Tuning a minibinder against a DUF4397 protein

The target is a DUF4397 domain-containing protein from the bacterium Mucilaginibacter conchicola, and the sequence used here may be just one domain of it.

Target sequence: MMLCMLPLLMAACKKDKSEKASGLENYYIRGTMKSVIAADGGAESPFVMTFDANRKASLVNINGINNLNYTVTKDRITLSDNGYFNLQNKQITDWTIAGMNITSAMLLPVGANQLRGKNFEGTIKYSKLNFDAPMTVYFNKGANSVSFDKIAGTQVYDFVPYAGVATYMYDIPSASALFMMYKDGKLAVVNTGSEVGFGSTELNAK

The starting binder, a helical design of 81 residues: EKEPNPMEILKAYPIIVREFKKKVAEIRKNSDPEEAKKKIEKAADEAIDMFKEFLKDAPDEYKPFAEKLLDAFKEILEDSV

The two are predicted to dock like this:
Amino acid sequence: MMLCMLPLLMAACKKDKSEKASGLENYYIRGTMKSVIAADGGAESPFVMTFDANRKASLVNINGINNLNYTVTKDRITLSDNGYFNLQNKQITDWTIAGMNITSAMLLPVGANQLRGKNFEGTIKYSKLNFDAPMTVYFNKGANSVSFDKIAGTQVYDFVPYAGVATYMYDIPSASALFMMYKDGKLAVVNTGSEVGFGSTELNAK
Amino acid sequence: EKEPNPMEILKAYPIIVREFKKKVAEIRKNSDPEEAKKKIEKAADEAIDMFKEFLKDAPDEYKPFAEKLLDAFKEILEDSV
């Protein structure tokens, strides 16, 4: 009896964990949180959270990529060192998460890459500058790469897409961090640098 | 030859400011206050000329932005003297 029950118990535990963890890799969280960057005074900025099959989550925002451990049940996504998001019908209803001042969060299915082949234009205002800077972002159609100029042959930068909607880039020489996230036909952009401070904008599709 | 775009201009700006601030700190460490002031003023003039040279090939549509950024740079340099 004990030997027969042990295989069933192990199978149930394995199935439960595997099935639930596998389900989240097809989803991501899009949201906003208050930053701890001193230059922005705790300003609200966007984030994306992605999930893999190995119980790892990646929080991606202007501060970079932070790896977290997660588990999931029908009713909850648990970030083991931080807290949880409560779920109802695969929708986030509320959260209790230490160390992350999350102000909004939505669980969404991962779809097609929303960055490739899209062009965005507008302006951004940095906290240490008293004027608007032009900003253009042109995502190449055939690869995960981007340029910041209209002119063909301009410098092209490779990027890692997170859930097909967001990316983070860091420029070591200028100490400049850049976070970009597609949302509802616009591109949310957050950019920082030591002498320009913090900038946040939403660019229009072109 | 490639014309600088706004992102390249914005990336160059903090690099030039950082190098100037490092030079100011070194000058103050190795000079008395009166000598340091003269050396810092010279370093500031050289930094302004270098940034102007970088910006000279900016497309006309970005020149107003480049001029405003140069003014912000000059303000930092003035605060260092």

The site on the target combines a hydrophobic stretch (Tyr126, Leu129, Phe131, Ala133, Pro134 and Met135), a loop from Phe148 to Gln155, a patch around Asp171, Pro173 and Ser174, and nearby Glu195 and Val196. The starting binder met it mainly with its first and third helices. Every structure and outcome here was computed rather than measured, with binding judged from how the predicted interfaces scored. Each step made one or more swaps in the current lead, the best design up to that point.

The first step was Pro14Ser, in the binder's first helix, where the proline had rested against the target's Glu195. The variant came out far ahead in the prediction and became the current lead. Serine kept that contact, and the binder's Lys21, already salt-bridged to Glu195, now lay against it too. Proline lacks the backbone NH that a helix needs for hydrogen bonding, so removing it probably let the helix sit better on the site.

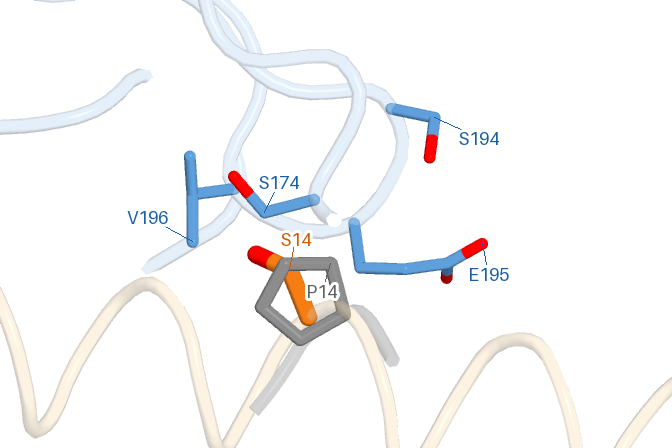
Pro14Ser near the target's Ser174, Glu195 and Val196, with the old side chain in gray, the new one in orange and target residues in blue. Throughout, dashed lines are the polar contacts of just the one model drawn; the discussion ignores those that don't recur across predictions.

Step two combined Asn5Pro, Met7Pro, Lys11Arg and Arg18Glu. On the target, Asn5 had touched Phe148 and Asp149, Met7 had touched Phe148, Lys11 had met Ser174 and salt-bridged Asp171, and Arg18 had hydrogen-bonded to the backbone of Pro173. This design fell far behind in the prediction, and its position on the target was too uncertain to read contacts from. Prolines around the start of the helix may have distorted it, and Glu18 may have been repelled by the target's Glu195, but no swap can be singled out.

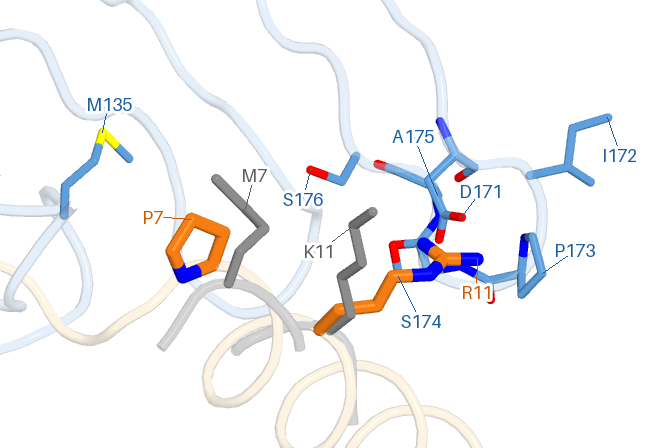
Lys11Arg and Met7Pro, laid onto the earlier design's pose, with the target's Met135, Asp171, Pro173 and Ser174.

Next came Arg18Met alone, replacing the arginine that bonded to the backbone of the target's Pro173. It came out level in the prediction and was not kept. Methionine settled against the target's Ser174, Ala175 and Glu195, apparently making up in surface contact for the lost hydrogen bond.

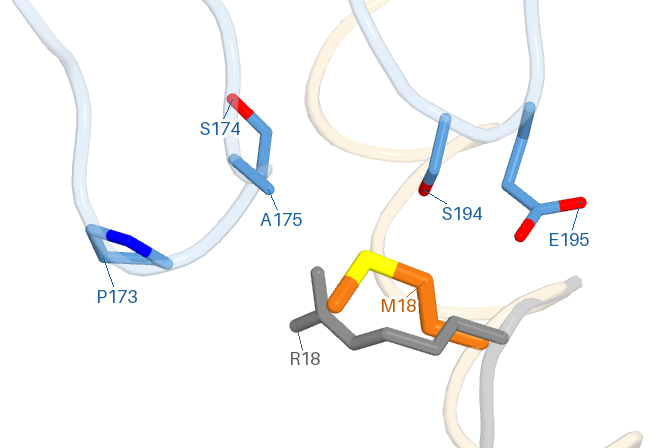
Arg18Met beside the target's Pro173, Ser174, Ala175 and Glu195.

Step four made Met7Gly, Leu10Pro, Ile15Met and Lys68Met. Met7 had lain against the target's Phe148, Leu10 against Tyr126, Ile15 against Pro173 and Ser174, and Lys68 against Phe131. The prediction put this variant far behind and could not place it reliably. Glycine and proline both destabilize helices, and here they also replaced hydrophobic side chains facing aromatic rings, so they are likelier culprits than the methionines.

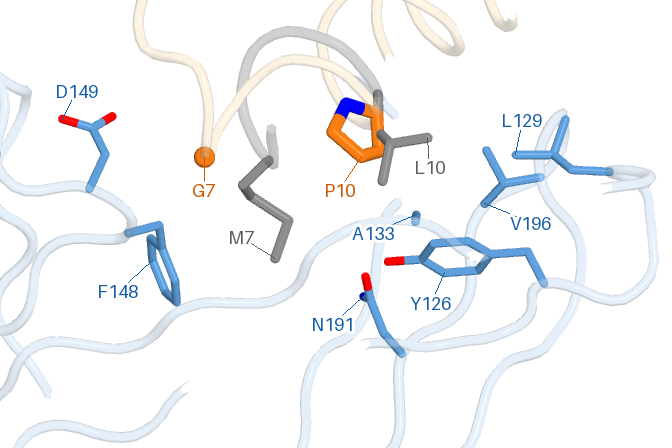
Met7Gly and Leu10Pro with the target's Tyr126, Phe148 and Val196.

Step five brought together Glu3Pro, Lys11Arg, Arg18Met and Pro59Arg. Glu3 and Pro59, both in binder loops, had no lasting contact with the target, while Lys11 paired with its Asp171 and Arg18 bonded to its Pro173. The result came out ahead in the prediction, and all four swaps passed into the current lead. Pro3 and Arg59 both reached the target's Ile151, and Arg59 formed a salt bridge with Asp149, to which the binder's Tyr62 now hydrogen-bonded. Arg11 kept the bridge to Asp171 and touched Pro173, and Met18 met Ser174 and Glu195. A fuller grip on the target's loop may explain the gain. Arg18Met had changed little alone, but the credit cannot otherwise be divided.

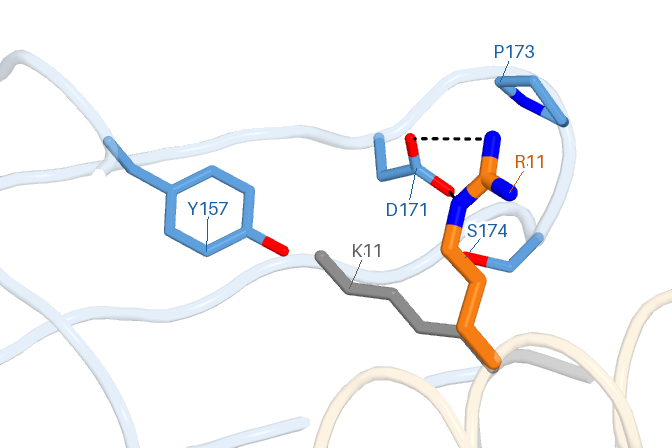
Lys11Arg near the target's Tyr157, Asp171, Pro173 and Ser174.

In step six, Asn5Met and Met7Leu changed the approach to the first helix and its opening turn. Asn5 had been touching the target's Phe148 and Asp149, and Met7 its Met135 and Phe148. The pair came out behind in the prediction and was dropped. Met5 retained only Asp149 and Leu7 only Phe148, while the binder's Pro3 lost Ile151. Branched leucine may lack methionine's reach, and asparagine is well suited to capping a helix, so either swap could have cost something.

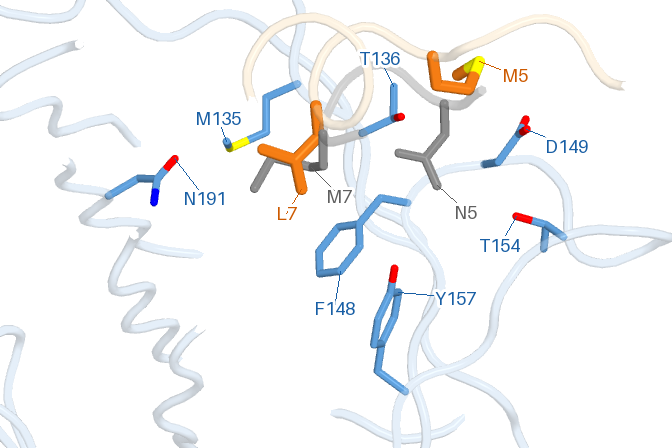
Asn5Met and Met7Leu beside the target's Met135, Phe148 and Asp149.

Val24Ser and Ile27Phe followed, farther along the first helix, where neither original residue made regular contact with the target. The prediction was essentially unchanged, and the current lead stayed. The new side chains did not reach the target either. Some contacts shifted elsewhere, seemingly with no net effect.

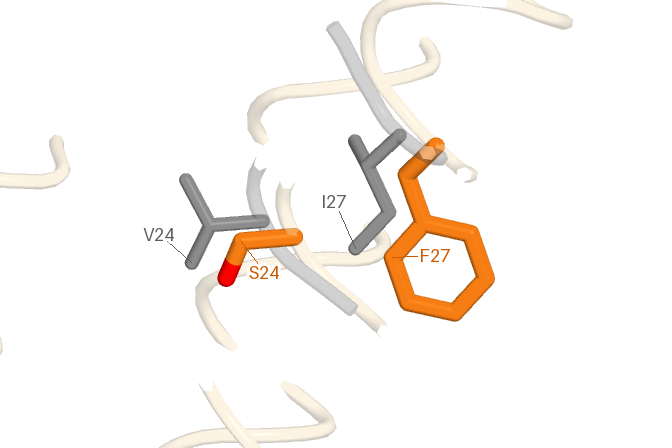
Val24Ser and Ile27Phe, with no target residue close enough to draw.

Step eight tried Tyr13Phe, Val17Ala, Met18Phe and Arg59Gln. On the target, Tyr13 had touched Val196, Val17 had touched Glu195, Met18 had met Ser174 and Glu195, and Arg59 had engaged Asp149 and Ile151. The variant drew level in the prediction and was set aside. Phe13 lay against Glu195 and Val196 and Ala17 still reached Glu195, but Phe18 had no consistent partner and Gln59 only grazed Ile151. The losses may have been minor, or offset by new links from the binder's Asn5 to the target's Asp149 and from its Glu61 to the target's Lys150.

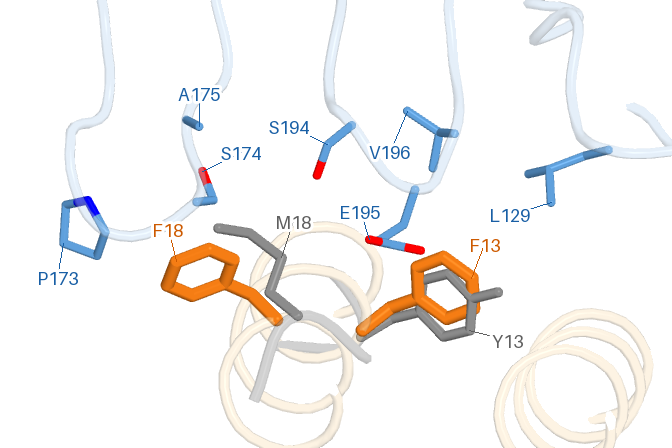
Tyr13Phe and Met18Phe near the target's Leu129, Ser174, Glu195 and Val196.

Lys2Leu and Glu8Phe made up step nine. Lys2, in the binder's N-terminal tail, had touched the target's Gly153, and Glu8 had hydrogen-bonded to its Tyr157. In the prediction the design came out neither ahead nor behind, so it was not adopted. Leu2 moved to the target's Thr154 and Phe8 merely brushed Tyr157, which suggests that the Glu8 hydrogen bond contributed little.

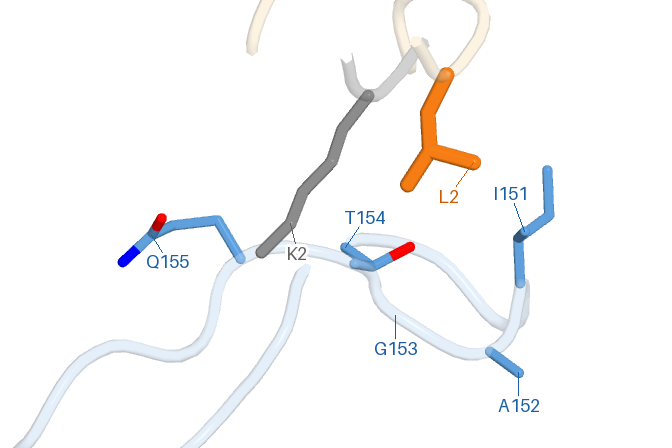
Lys2Leu beside the target's Ile151, Gly153 and Thr154.

Step ten paired Leu10Trp with Met18His. Leu10 had sat against the target's Tyr126 and Val196, and Met18 against Ser174 and Glu195. This one landed far behind in the prediction. Tryptophan kept leucine's partners and added the target's Ser176 and Gly193, while histidine held only Glu195. Since position 18 had tolerated other changes, the likelier problem was a bulky ring crowding a space suited to leucine, though it was never tested alone. Touching more of the target did not mean fitting it better.

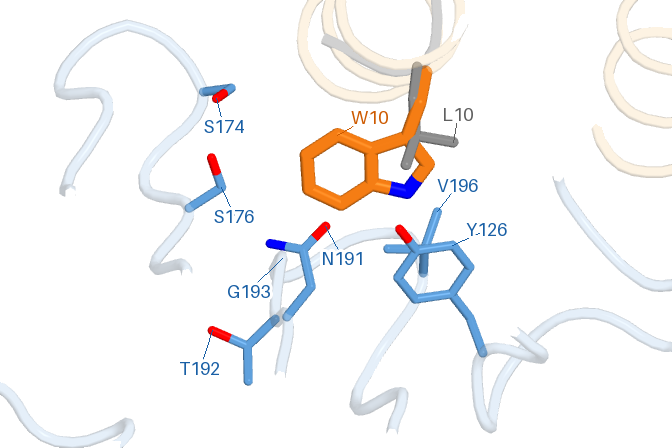
Leu10Trp among the target's Tyr126, Ser176, Gly193 and Val196.

Leu70Phe then changed a third-helix residue that had no persistent contact with the target. It came out even in the prediction and was left out. Phenylalanine also stayed clear of the target, which probably explains why it mattered so little.

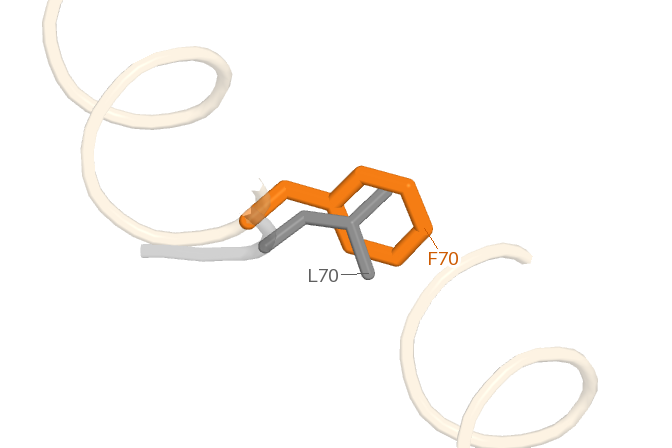
Leu70Phe, with no target residue near enough to be shown.

Step twelve was Arg59Val alone, at the arginine that salt-bridged the target's Asp149 and leaned on Ile151. The prediction rated it about equal to the current lead, which kept its arginine. Valine lost both contacts, while the binder's Glu61 again paired with the target's Lys150. As with the earlier glutamine, the bridge to Asp149 appeared dispensable, perhaps because another could stand in for it.

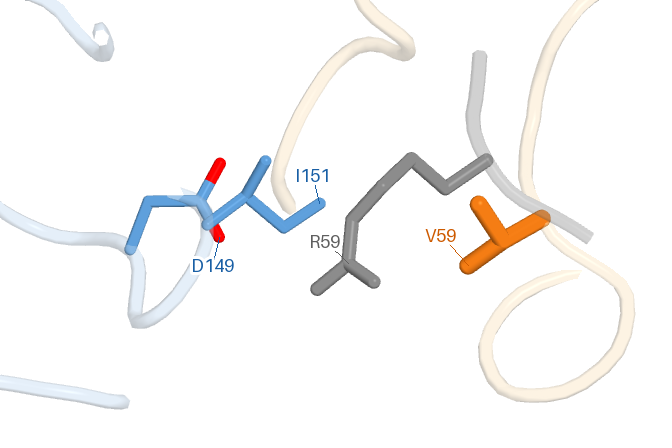
Arg59Val near the target's Asp149 and Ile151.

Step thirteen joined Lys2His to Val17Leu. Lys2 had been in contact with the target's Gly153, and Val17 with its Glu195. The design came out ahead in the prediction and took over as the current lead. His2 lay along the target's Ile151, Gly153 and Thr154 and hydrogen-bonded to the Gly153 backbone. Leu17 stayed on Glu195, joined by the binder's Tyr13 and Ser14. A ring that can also hydrogen-bond suits an exposed loop, and leucine favors helices more than valine does, so either swap may have helped.

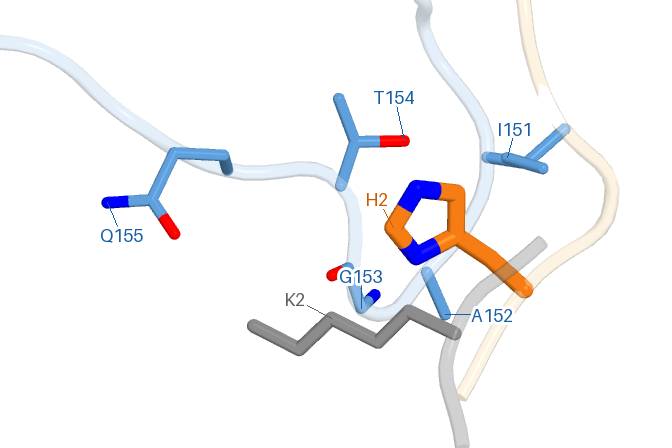
Lys2His along the target's Ile151, Gly153 and Thr154.

Step fourteen made His2Phe, Met18Phe, Tyr62Phe and Phe65Leu. His2 had held the target's loop around Gly153, and Met18 its Ser174, Ala175 and Glu195. In the third helix, Tyr62 had touched the target's Pro134, and Phe65 had covered Phe131, Ala133 and Pro134. The variant trailed in the prediction and was discarded. Phe2 kept only Gly153, without the hydrogen bond, Phe18 scarcely reached Glu195, and Phe62 came away from the target. Leu65 kept the same partners with a smaller side chain. Met18Phe had been tolerated in step eight, so the cost more likely arose in the tail or the third helix.

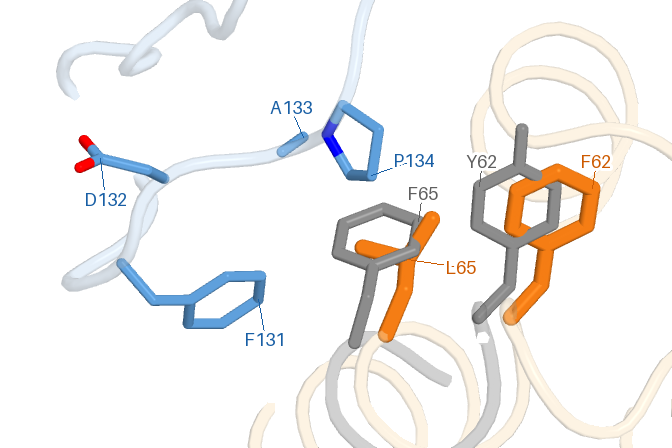
Phe65Leu and Tyr62Phe beside the target's Phe131, Ala133 and Pro134.

Step fifteen combined His2Leu, Asn5Leu, Tyr13Ser and Arg59Leu. His2 had bonded to the target's Gly153, Asn5 had touched Asp149, Tyr13 had covered Glu195 and Val196, and Arg59 had salt-bridged Asp149. The design came out far behind in the prediction. Leu2 touched Gly153 and Thr154 with no hydrogen bond, and Leu5 met Asp149 and Ile151. Ser13 and Leu59 lost hold of the target, and the binder's Ser14, Met18 and Lys21 no longer rested against Glu195. Leucine at 2 and the loss of Arg59 had each been tolerated before, so suspicion falls mainly on the missing ring at 13, and possibly on position 5.

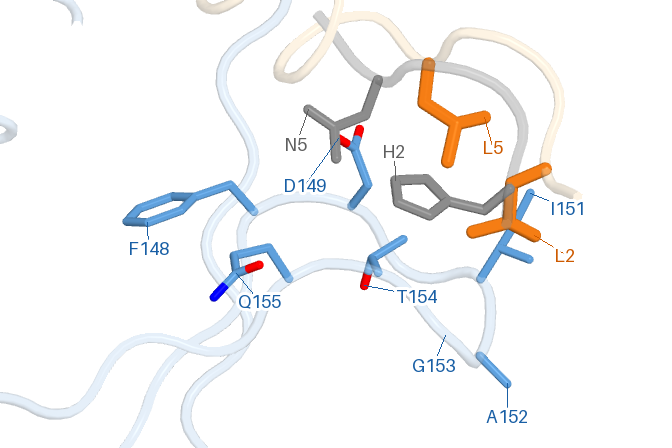
His2Leu and Asn5Leu near the target's Asp149, Ile151, Gly153 and Thr154.

The best design overall was the one from step thirteen, carrying Lys2His, Glu3Pro, Lys11Arg, Pro14Ser, Val17Leu, Arg18Met and Pro59Arg. It finished far ahead of the starting binder in the prediction, with a confidently modelled interface.

Final sequence: EHPPNPMEILRAYSIILMEFKKKVAEIRKNSDPEEAKKKIEKAADEAIDMFKEFLKDARDEYKPFAEKLLDAFKEILEDSV

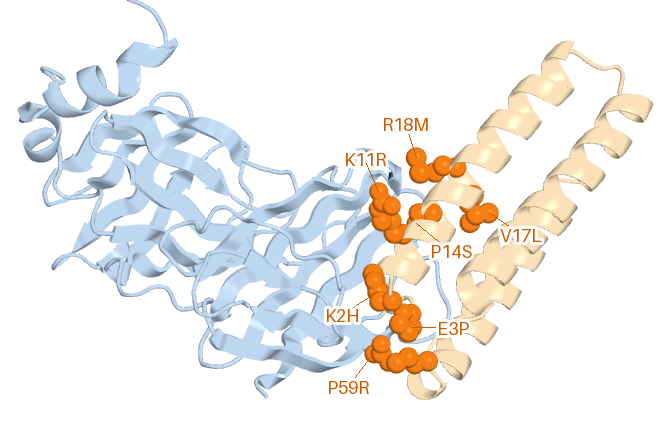
The whole final complex, with the target in pale blue, the binder in pale orange and the side chains that differ from the start as orange spheres.

For this target, the predictions favor an unbroken first helix, with serine rather than proline at binder position 14 as the clearest single gain. Along that helix, they favor Met7 against the target's Met135 and Phe148, a leucine-sized residue at 10 against Tyr126, a positive charge at 11 for Asp171, and an aromatic ring at 13 over Glu195 and Val196. The binder's Ile15 met the target's Pro173 and Ser174, and its Lys21 paired with Glu195, though neither was tested alone. The third helix covered the target's hydrophobic stretch with Tyr62, Phe65, Lys68 and Leu69, and the tail followed the target's loop with His2, Pro3 and Asn5.

Binder positions 18 and 59 allowed some variety, and swaps away from the interface changed little. The predictions argue against proline or glycine in the binding part of the first helix, tryptophan at 10, a small residue at 13, and replacing Asn5 or Met7, although most of those warnings come from swaps made in groups.